The starting design is a nanobody that sits against its target, an HTH cro/C1-type domain-containing protein, using all three CDRs and a little of its framework. Structures and binding effects here are model predictions, not experimental findings.

Target: MANFNRLKVVLAEQQKTGKWLAEQIGKSNCTVSKWCSNSVQPDLKTLNDIANALNIDVKDLIVSSTNH

Starting design: QVQLQESGGGLVQAGGSLRLSCAASGSSFIMYYTGWYRQAPGKQRELLASILIDGVANYADSVKDRFTISRDNAKNTVYLQINSLKPEDTAVYYCNSLLLSSSGRYNDYWGQGTQVTVSS

A model of the two together, with the target as the first chain:
């Protein structure tokens, strides 16, 4: 089971498009679309690049749960 | 059971320093993200610094010149060096970490906090 990202939600919260993000970090629109749909996950370095472009904590891009 | 253990808080005179530690204990996991936060009475909890497993660190502007976050992979521990302390730094300091389990899931854990009190 792979972890999911929150990129689509975060982009909407900041009123940014996937196209804008693709341009900011030098990736294709297709790649960003796959991240937003959670069909493909960015690696840690890419998550950090995304967080910096959005000026957010990288934690905000990662789906996690409270462990019991 | 997995636990985050904070240590290093205490009473210190203004201008002094403390080194806070956050250690993850339990079965095998990795501290993928660790953030240090603080909360003074009646205030909102604020992020001070964060560090990723690759060593990349980020800091709040308010503490950037005085605080340093670091990690020791061998000890599975993250440190916050807090220098030139002022009375307004008085707060409970919390460690937060996203722990990567053997199943590949990120689990969000918080420590119970350590008190830092700065006297004039």
């Amino acid at each position: 089971m792979a972890n999911f990202n929150r990129l689509k939600v975060v982009l909407a919260e900041q009123q940014k498009t996937g196209k804008w993000l693709a341009e900011q970090i030098g990736k294709s629109n297709c790649t960003v679309s796959k991240w937003c749909s959670n069909s493909v996950q960015p690696d840690l370095k890419t998550l950090n690049d995304i967080a910096n472009a959005l000026n957010i904590d990288v934690k905000d891009l990662i789906v996690s749960s409270t462990n019991h | 059971q997995v636990q985050l253990q904070e240590s290093g808080g205490g009473l210190v005179q203004a201008g002094g320093s403390l080194r806070l530690s956050c250690a993850a204990s339990g079965s095998s996991f990795i501290m993928y993200y660790t953030g240090w936060y603080r909360q003074a009475p009646g205030k909102q909890r604020e992020l001070l610094a964060s560090i990723l497993i690759d060593g990349v660190a980020n800091y709040a502007d308010s503490v950037k010149d005085r605080f340093t976050i670091s990690r020791d992979n061998a000890k599975n521990t993250v440190y916050l060096q807090i220098n030139s302390l002022k009375p307004e730094d008085t707060a409970v300091y919390y460690c937060n970490s996203l722990l990567l389990s053997s199943s590949g899931r990120y689990n969000d854990y918080w420590g119970q906090g350590t008190q830092v009190t700065v006297s004039s």

Numbering is sequential along each chain, not by an antibody scheme. In CDR1, Y32 rests on target L44, while Y33 hydrogen-bonds to target D57 and lies across D57, V58 and K59. Framework L47 also touches D57. In CDR2, L52 covers target L44 and V58, and V56 meets N48. CDR3 holds target K59 through an N96 hydrogen bond, a D108 salt bridge and the side chain of L98, which also touches I62. Binder Y106 and N107 hydrogen-bond to target S65.

One would expect the Y109->W variant to bind just as tightly as the starting design. The CDR3 tyrosine has no steady target contact. Tryptophan reaches target N67, and binder N107 gains a hydrogen bond to the same residue. These contacts near the target's chain end seem to be worth little, and Y109 stays.

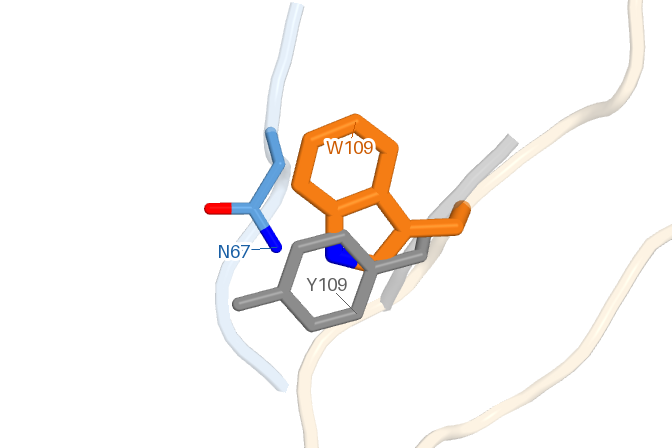
Y109->W beside target N67, with the old side chain gray, the new one orange and target residues blue. Dashes in these pictures mark polar contacts in a single prediction; some don't hold up in repeat predictions, and the text doesn't count them.

The Y33->R variant's predicted grip on the target is far looser than before. Tyrosine bonds to target D57 and spreads over V58 and K59, whereas with arginine the model cannot place the binder reliably. Arginine could in principle pair with D57, but probably cannot stand in for a flat ring of this length.

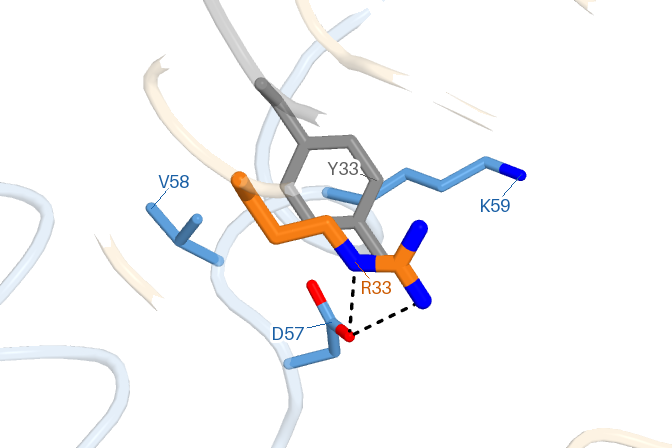
Y33->R with target D57, V58 and K59.

With Y106->M, the modelled interaction is reinforced. Methionine keeps this CDR3 position's contacts with target I62 and S64 and its backbone hydrogen bond to S65, but trades N3 for F4. Binder Y32 also reaches F4, and D108 gains a hydrogen bond to target T66. A flexible, nonpolar side chain plausibly fits better between F4 and I62. This becomes the working design.

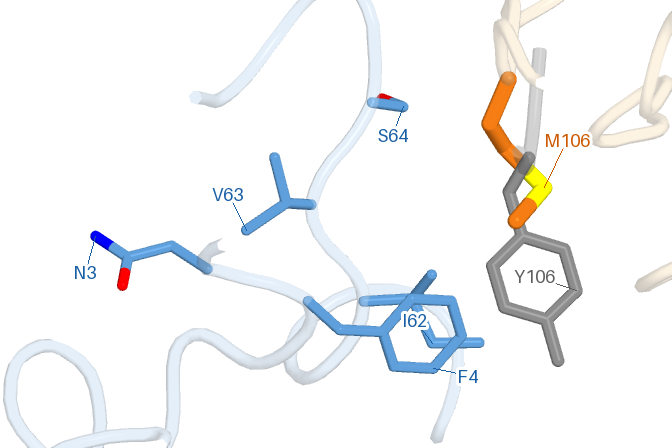
Y106->M among target N3, F4, I62, V63 and S64.

For L52->M, the predicted binding outlook is negative. Leucine in CDR2 spans target L44 and V58, while methionine touches only V58. Bridging these two helical residues seems to take the right shape as well as hydrophobicity, so L52 stays.

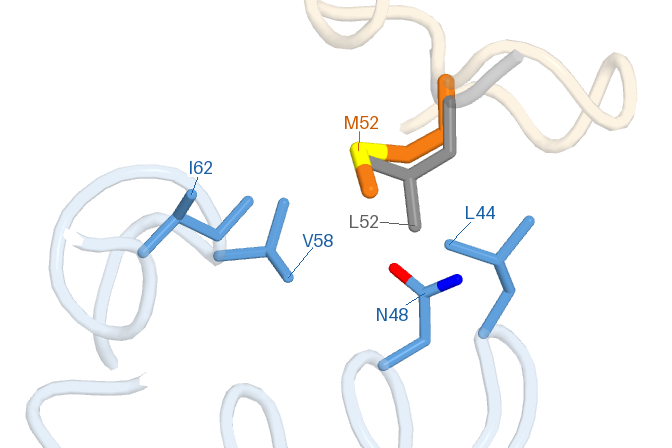
L52->M with target L44, N48, V58 and I62.

Assuming the binder acquires D54->P + L98->K, the complex is expected to be much less stable. In the working design, D54 in CDR2 touches target L44, and L98 in CDR3 lies against K59 and I62. The variant has no dependable docked structure. Proline could distort CDR2, and lysine brings a like charge near K59, but the two effects cannot be separated.

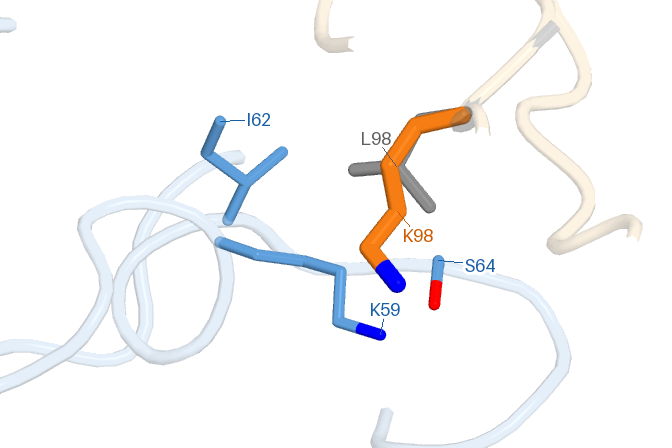
L98->K near target K59, I62 and S64, with the variant laid onto the earlier design's pose.

The M31->L variant keeps its predicted affinity. Neither side chain at this CDR1 position makes steady contact with the target, which fits the neutral result. The working design retains M31.

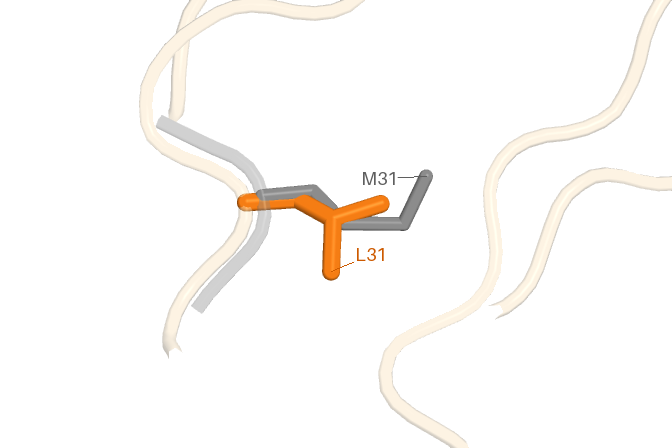
M31->L, with no target residue close enough to draw.

One would expect the L98->I variant to bind more weakly than the working design. Isoleucine still touches target K59 and I62 and adds S64, while binder D108 and Y109 pick up contacts with S65 and N67. However, Y32 and M106 both lose target F4, and D108 loses its hydrogen bond to T66. Branching closer to the backbone may shift the neighboring side chains. L98 stays.

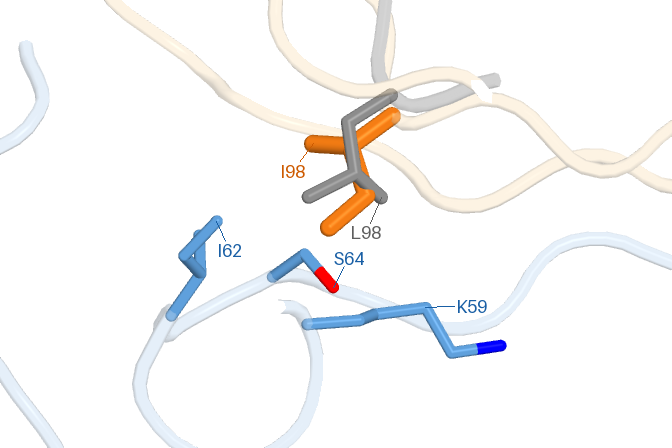
L98->I with target K59, I62 and S64.

The L52->V variant's computed grip is much looser than before. Valine keeps target L44 but loses V58, the reverse of methionine. Binder D108 also leaves target T66 for a backbone bond with S65, and Y109 meets N67. Each replacement holds only one of leucine's two partners, suggesting that the span itself matters.

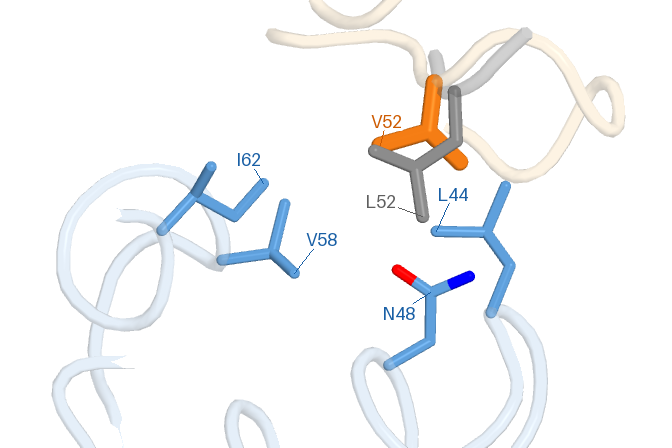
L52->V with target L44, N48, V58 and I62.

With Y33->W, the modelled interaction is severely undermined. The tyrosine's contacts with target D57, V58 and K59 give way to an uncertain placement of the whole binder. Aromatic character alone appears insufficient: tryptophan is bulkier and has no hydroxyl to offer D57.

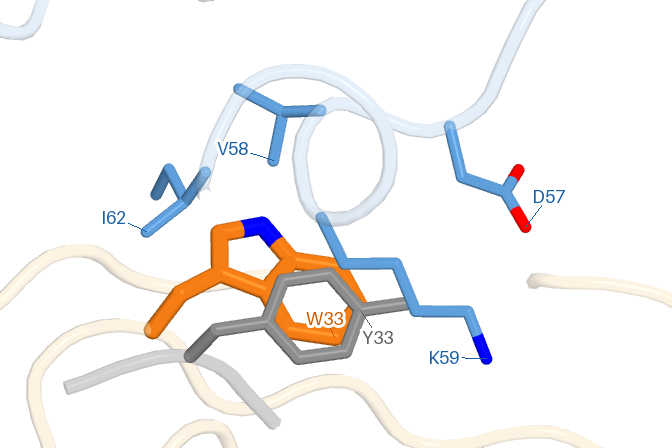
Y33->W with target D57, V58, K59 and I62.

For N96->Q, the predicted binding outlook is strongly negative. Asparagine at the base of CDR3 touches and hydrogen-bonds to target K59, but glutamine leaves no credible binding arrangement. Both carry an amide, so the extra methylene presumably crowds the site or misplaces that group.

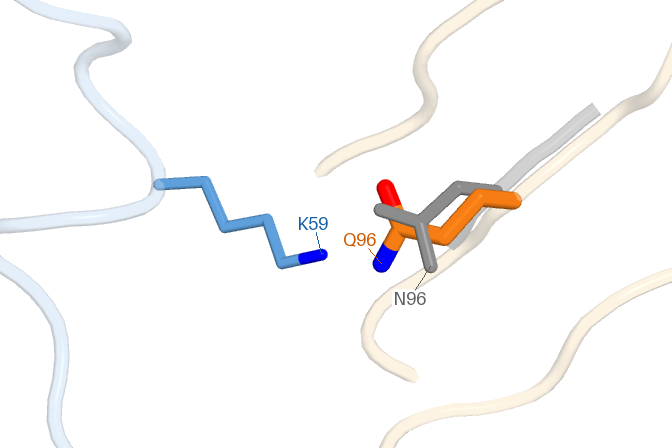
N96->Q beside target K59.

Assuming the binder acquires M106->Y + D108->Y, the complex is predicted to be far less stable. M106 lies against target F4, I62 and S64, and D108 bonds to K59 and T66. The variant does not dock convincingly. Since the starting design accommodates Y106, losing the salt bridge to K59 is the likelier cause, though D108->Y is not tested alone.

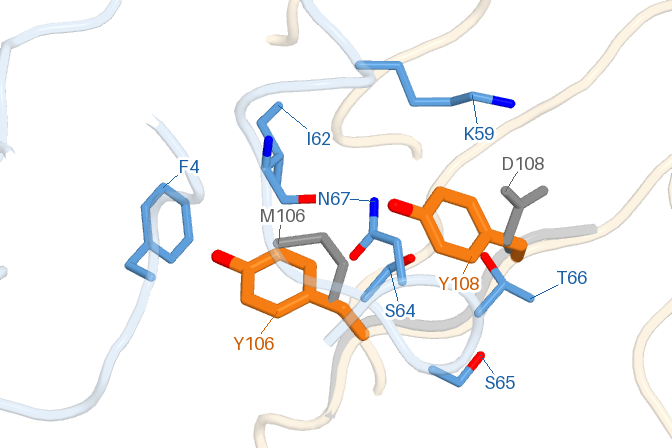
M106->Y + D108->Y near target F4, K59, I62 and S64 through N67, laid onto the earlier design's pose.

The Y32->H + Y33->S variant loses much of its predicted affinity. Y32 covers target F4, L44 and I62, and Y33 covers D57 through K59. With two smaller polar residues, the binder's position becomes unreliable. The pair probably strips too much contact surface from CDR1, though each substitution's share is unknown.

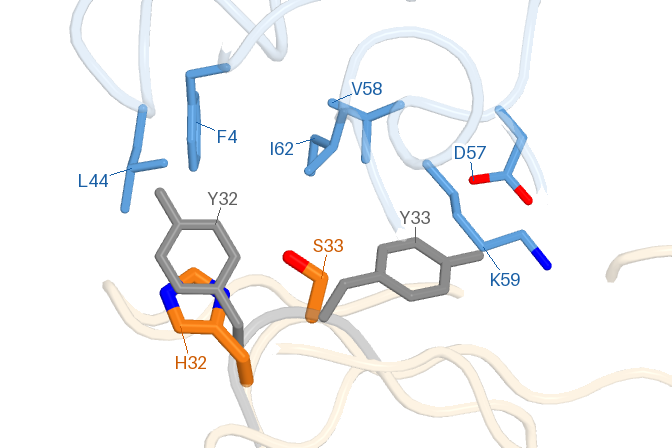
Y32->H + Y33->S near target F4, L44, D57, V58, K59 and I62, laid onto the earlier design's pose.

One would expect the S28->T + D108->E variant to bind more tightly than the working design. Position 28 in CDR1 has no steady target contact before or after. Glutamate keeps the salt bridge to target K59 and the hydrogen bond to T66, and adds a backbone hydrogen bond with S65. Framework Y37 now bonds to K59 too. The longer acid may organize this site better, but neither substitution is isolated. Both enter the working design.

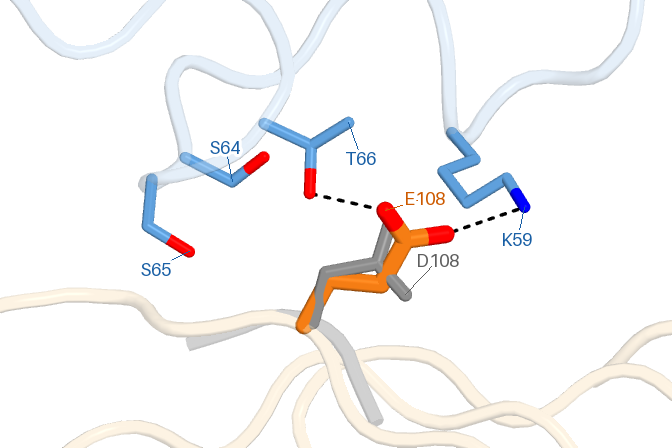
D108->E with target K59, S64, S65 and T66.

The S50->V + N107->R variant's predicted grip is far looser than before. S50 in CDR2 only grazes target V58, and N107 in CDR3 rests on S65. The model finds no trustworthy fit for the variant. These modest contacts do not explain so large a loss, and either substitution could be responsible.

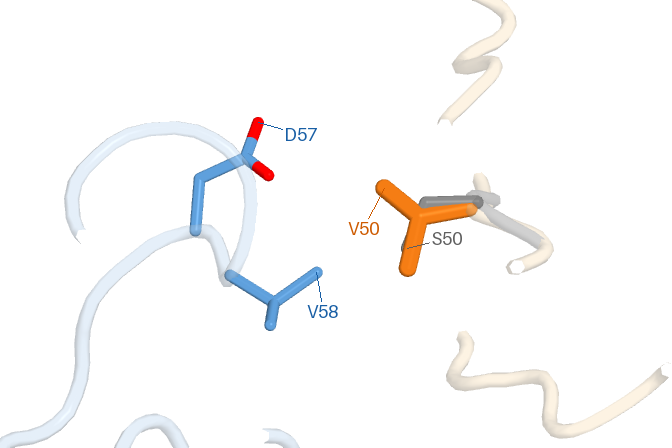
S50->V near target D57 and V58, with the variant laid onto the earlier design's pose.

With Y33->D + L98->F, the modelled interaction is badly undermined. Both original residues flank target K59, with Y33 also bonding to D57 and L98 touching I62 and S64. No well-defined complex emerges. Aspartate may repel D57 and phenylalanine may crowd I62, and the result does not distinguish between them.

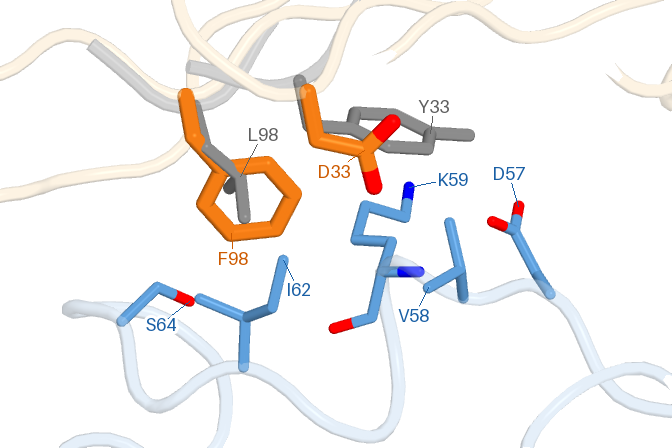
Y33->D + L98->F near target D57, V58, K59, I62 and S64, laid onto the earlier design's pose.

For S50->D + L52->M, the predicted binding outlook is very poor. S50 brushes target V58 and L52 joins it to L44, but the variant's binding mode is unresolved. L52->M alone was milder in an earlier background, so an acid close to target V58 and D57 probably adds to the damage.

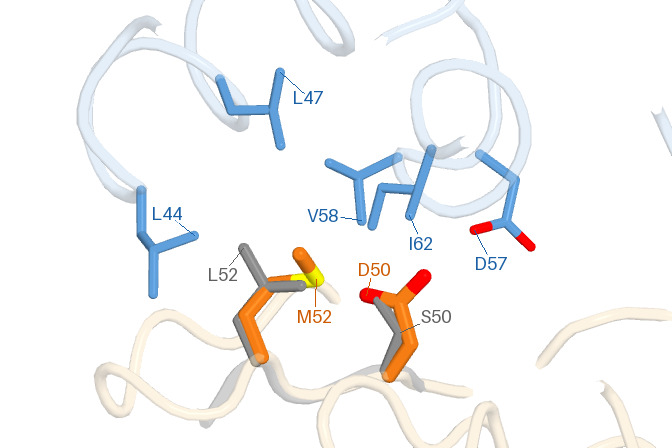
S50->D + L52->M near target L44, L47, D57, V58 and I62, laid onto the earlier design's pose.

Assuming the binder acquires N96->F, the complex is expected to be much less stable. Phenylalanine touches target K59 but cannot hydrogen-bond to it. Binder Y37 also drops its bond to K59 for simple contact, L98 loses K59 and L52 loses V58, although E108 gains a bond to target S64. Taken with glutamine, this suggests that position 96 needs a short polar side chain.

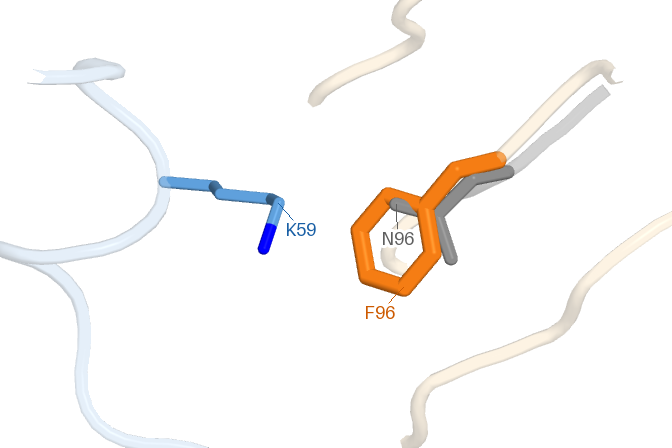
N96->F beside target K59.

The V56->I variant gains predicted affinity. Valine in CDR2 touches only target N48, while isoleucine also reaches K45 on the same helix. The extra carbon plausibly extends the contact surface while preserving valine's branched shape. The substitution is carried forward.

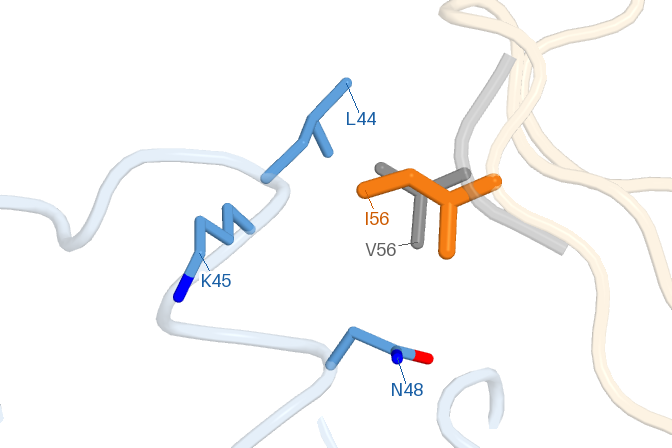
V56->I with target L44, K45 and N48.

The best design overall carries S28->T + V56->I + Y106->M + D108->E. It is predicted to bind far better than the starting design, and its interface is modelled with confidence.

Final design: QVQLQESGGGLVQAGGSLRLSCAASGSTFIMYYTGWYRQAPGKQRELLASILIDGIANYADSVKDRFTISRDNAKNTVYLQINSLKPEDTAVYYCNSLLLSSSGRMNEYWGQGTQVTVSS

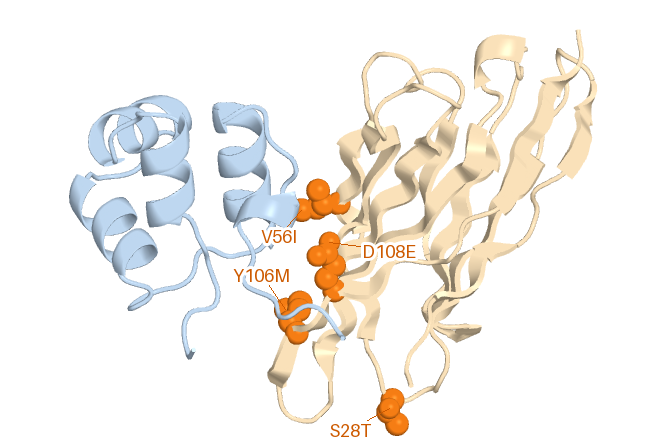
The final complex, with the target pale blue, the binder pale orange and side chains that differ from the start as orange spheres.

The predictions favor a binder that surrounds target K59 with well-placed partners: a short amide at binder position 96, an acid at 108 (glutamate in the best design) and the hydroxyl of framework Y37. They favor tyrosine at 33, bonding to target D57 while covering V58 and K59.

On the target's nonpolar surface, they favor leucine at binder position 52 to bridge L44 and V58, and leucine at 98 against K59 and I62, with Y32 spanning L44 and I62. Methionine suits position 106, beside target I62 and S64 with its backbone bonded to S65, and isoleucine suits position 56, along target K45 and N48.

The predictions disfavor replacing Y33, enlarging N96 or reshaping either leucine, even conservatively. Removing the acid at 108 or replacing the small S50 also looks risky, though that evidence comes only from paired substitutions. The changes tried at binder positions 31 and 109 offer no expected gain.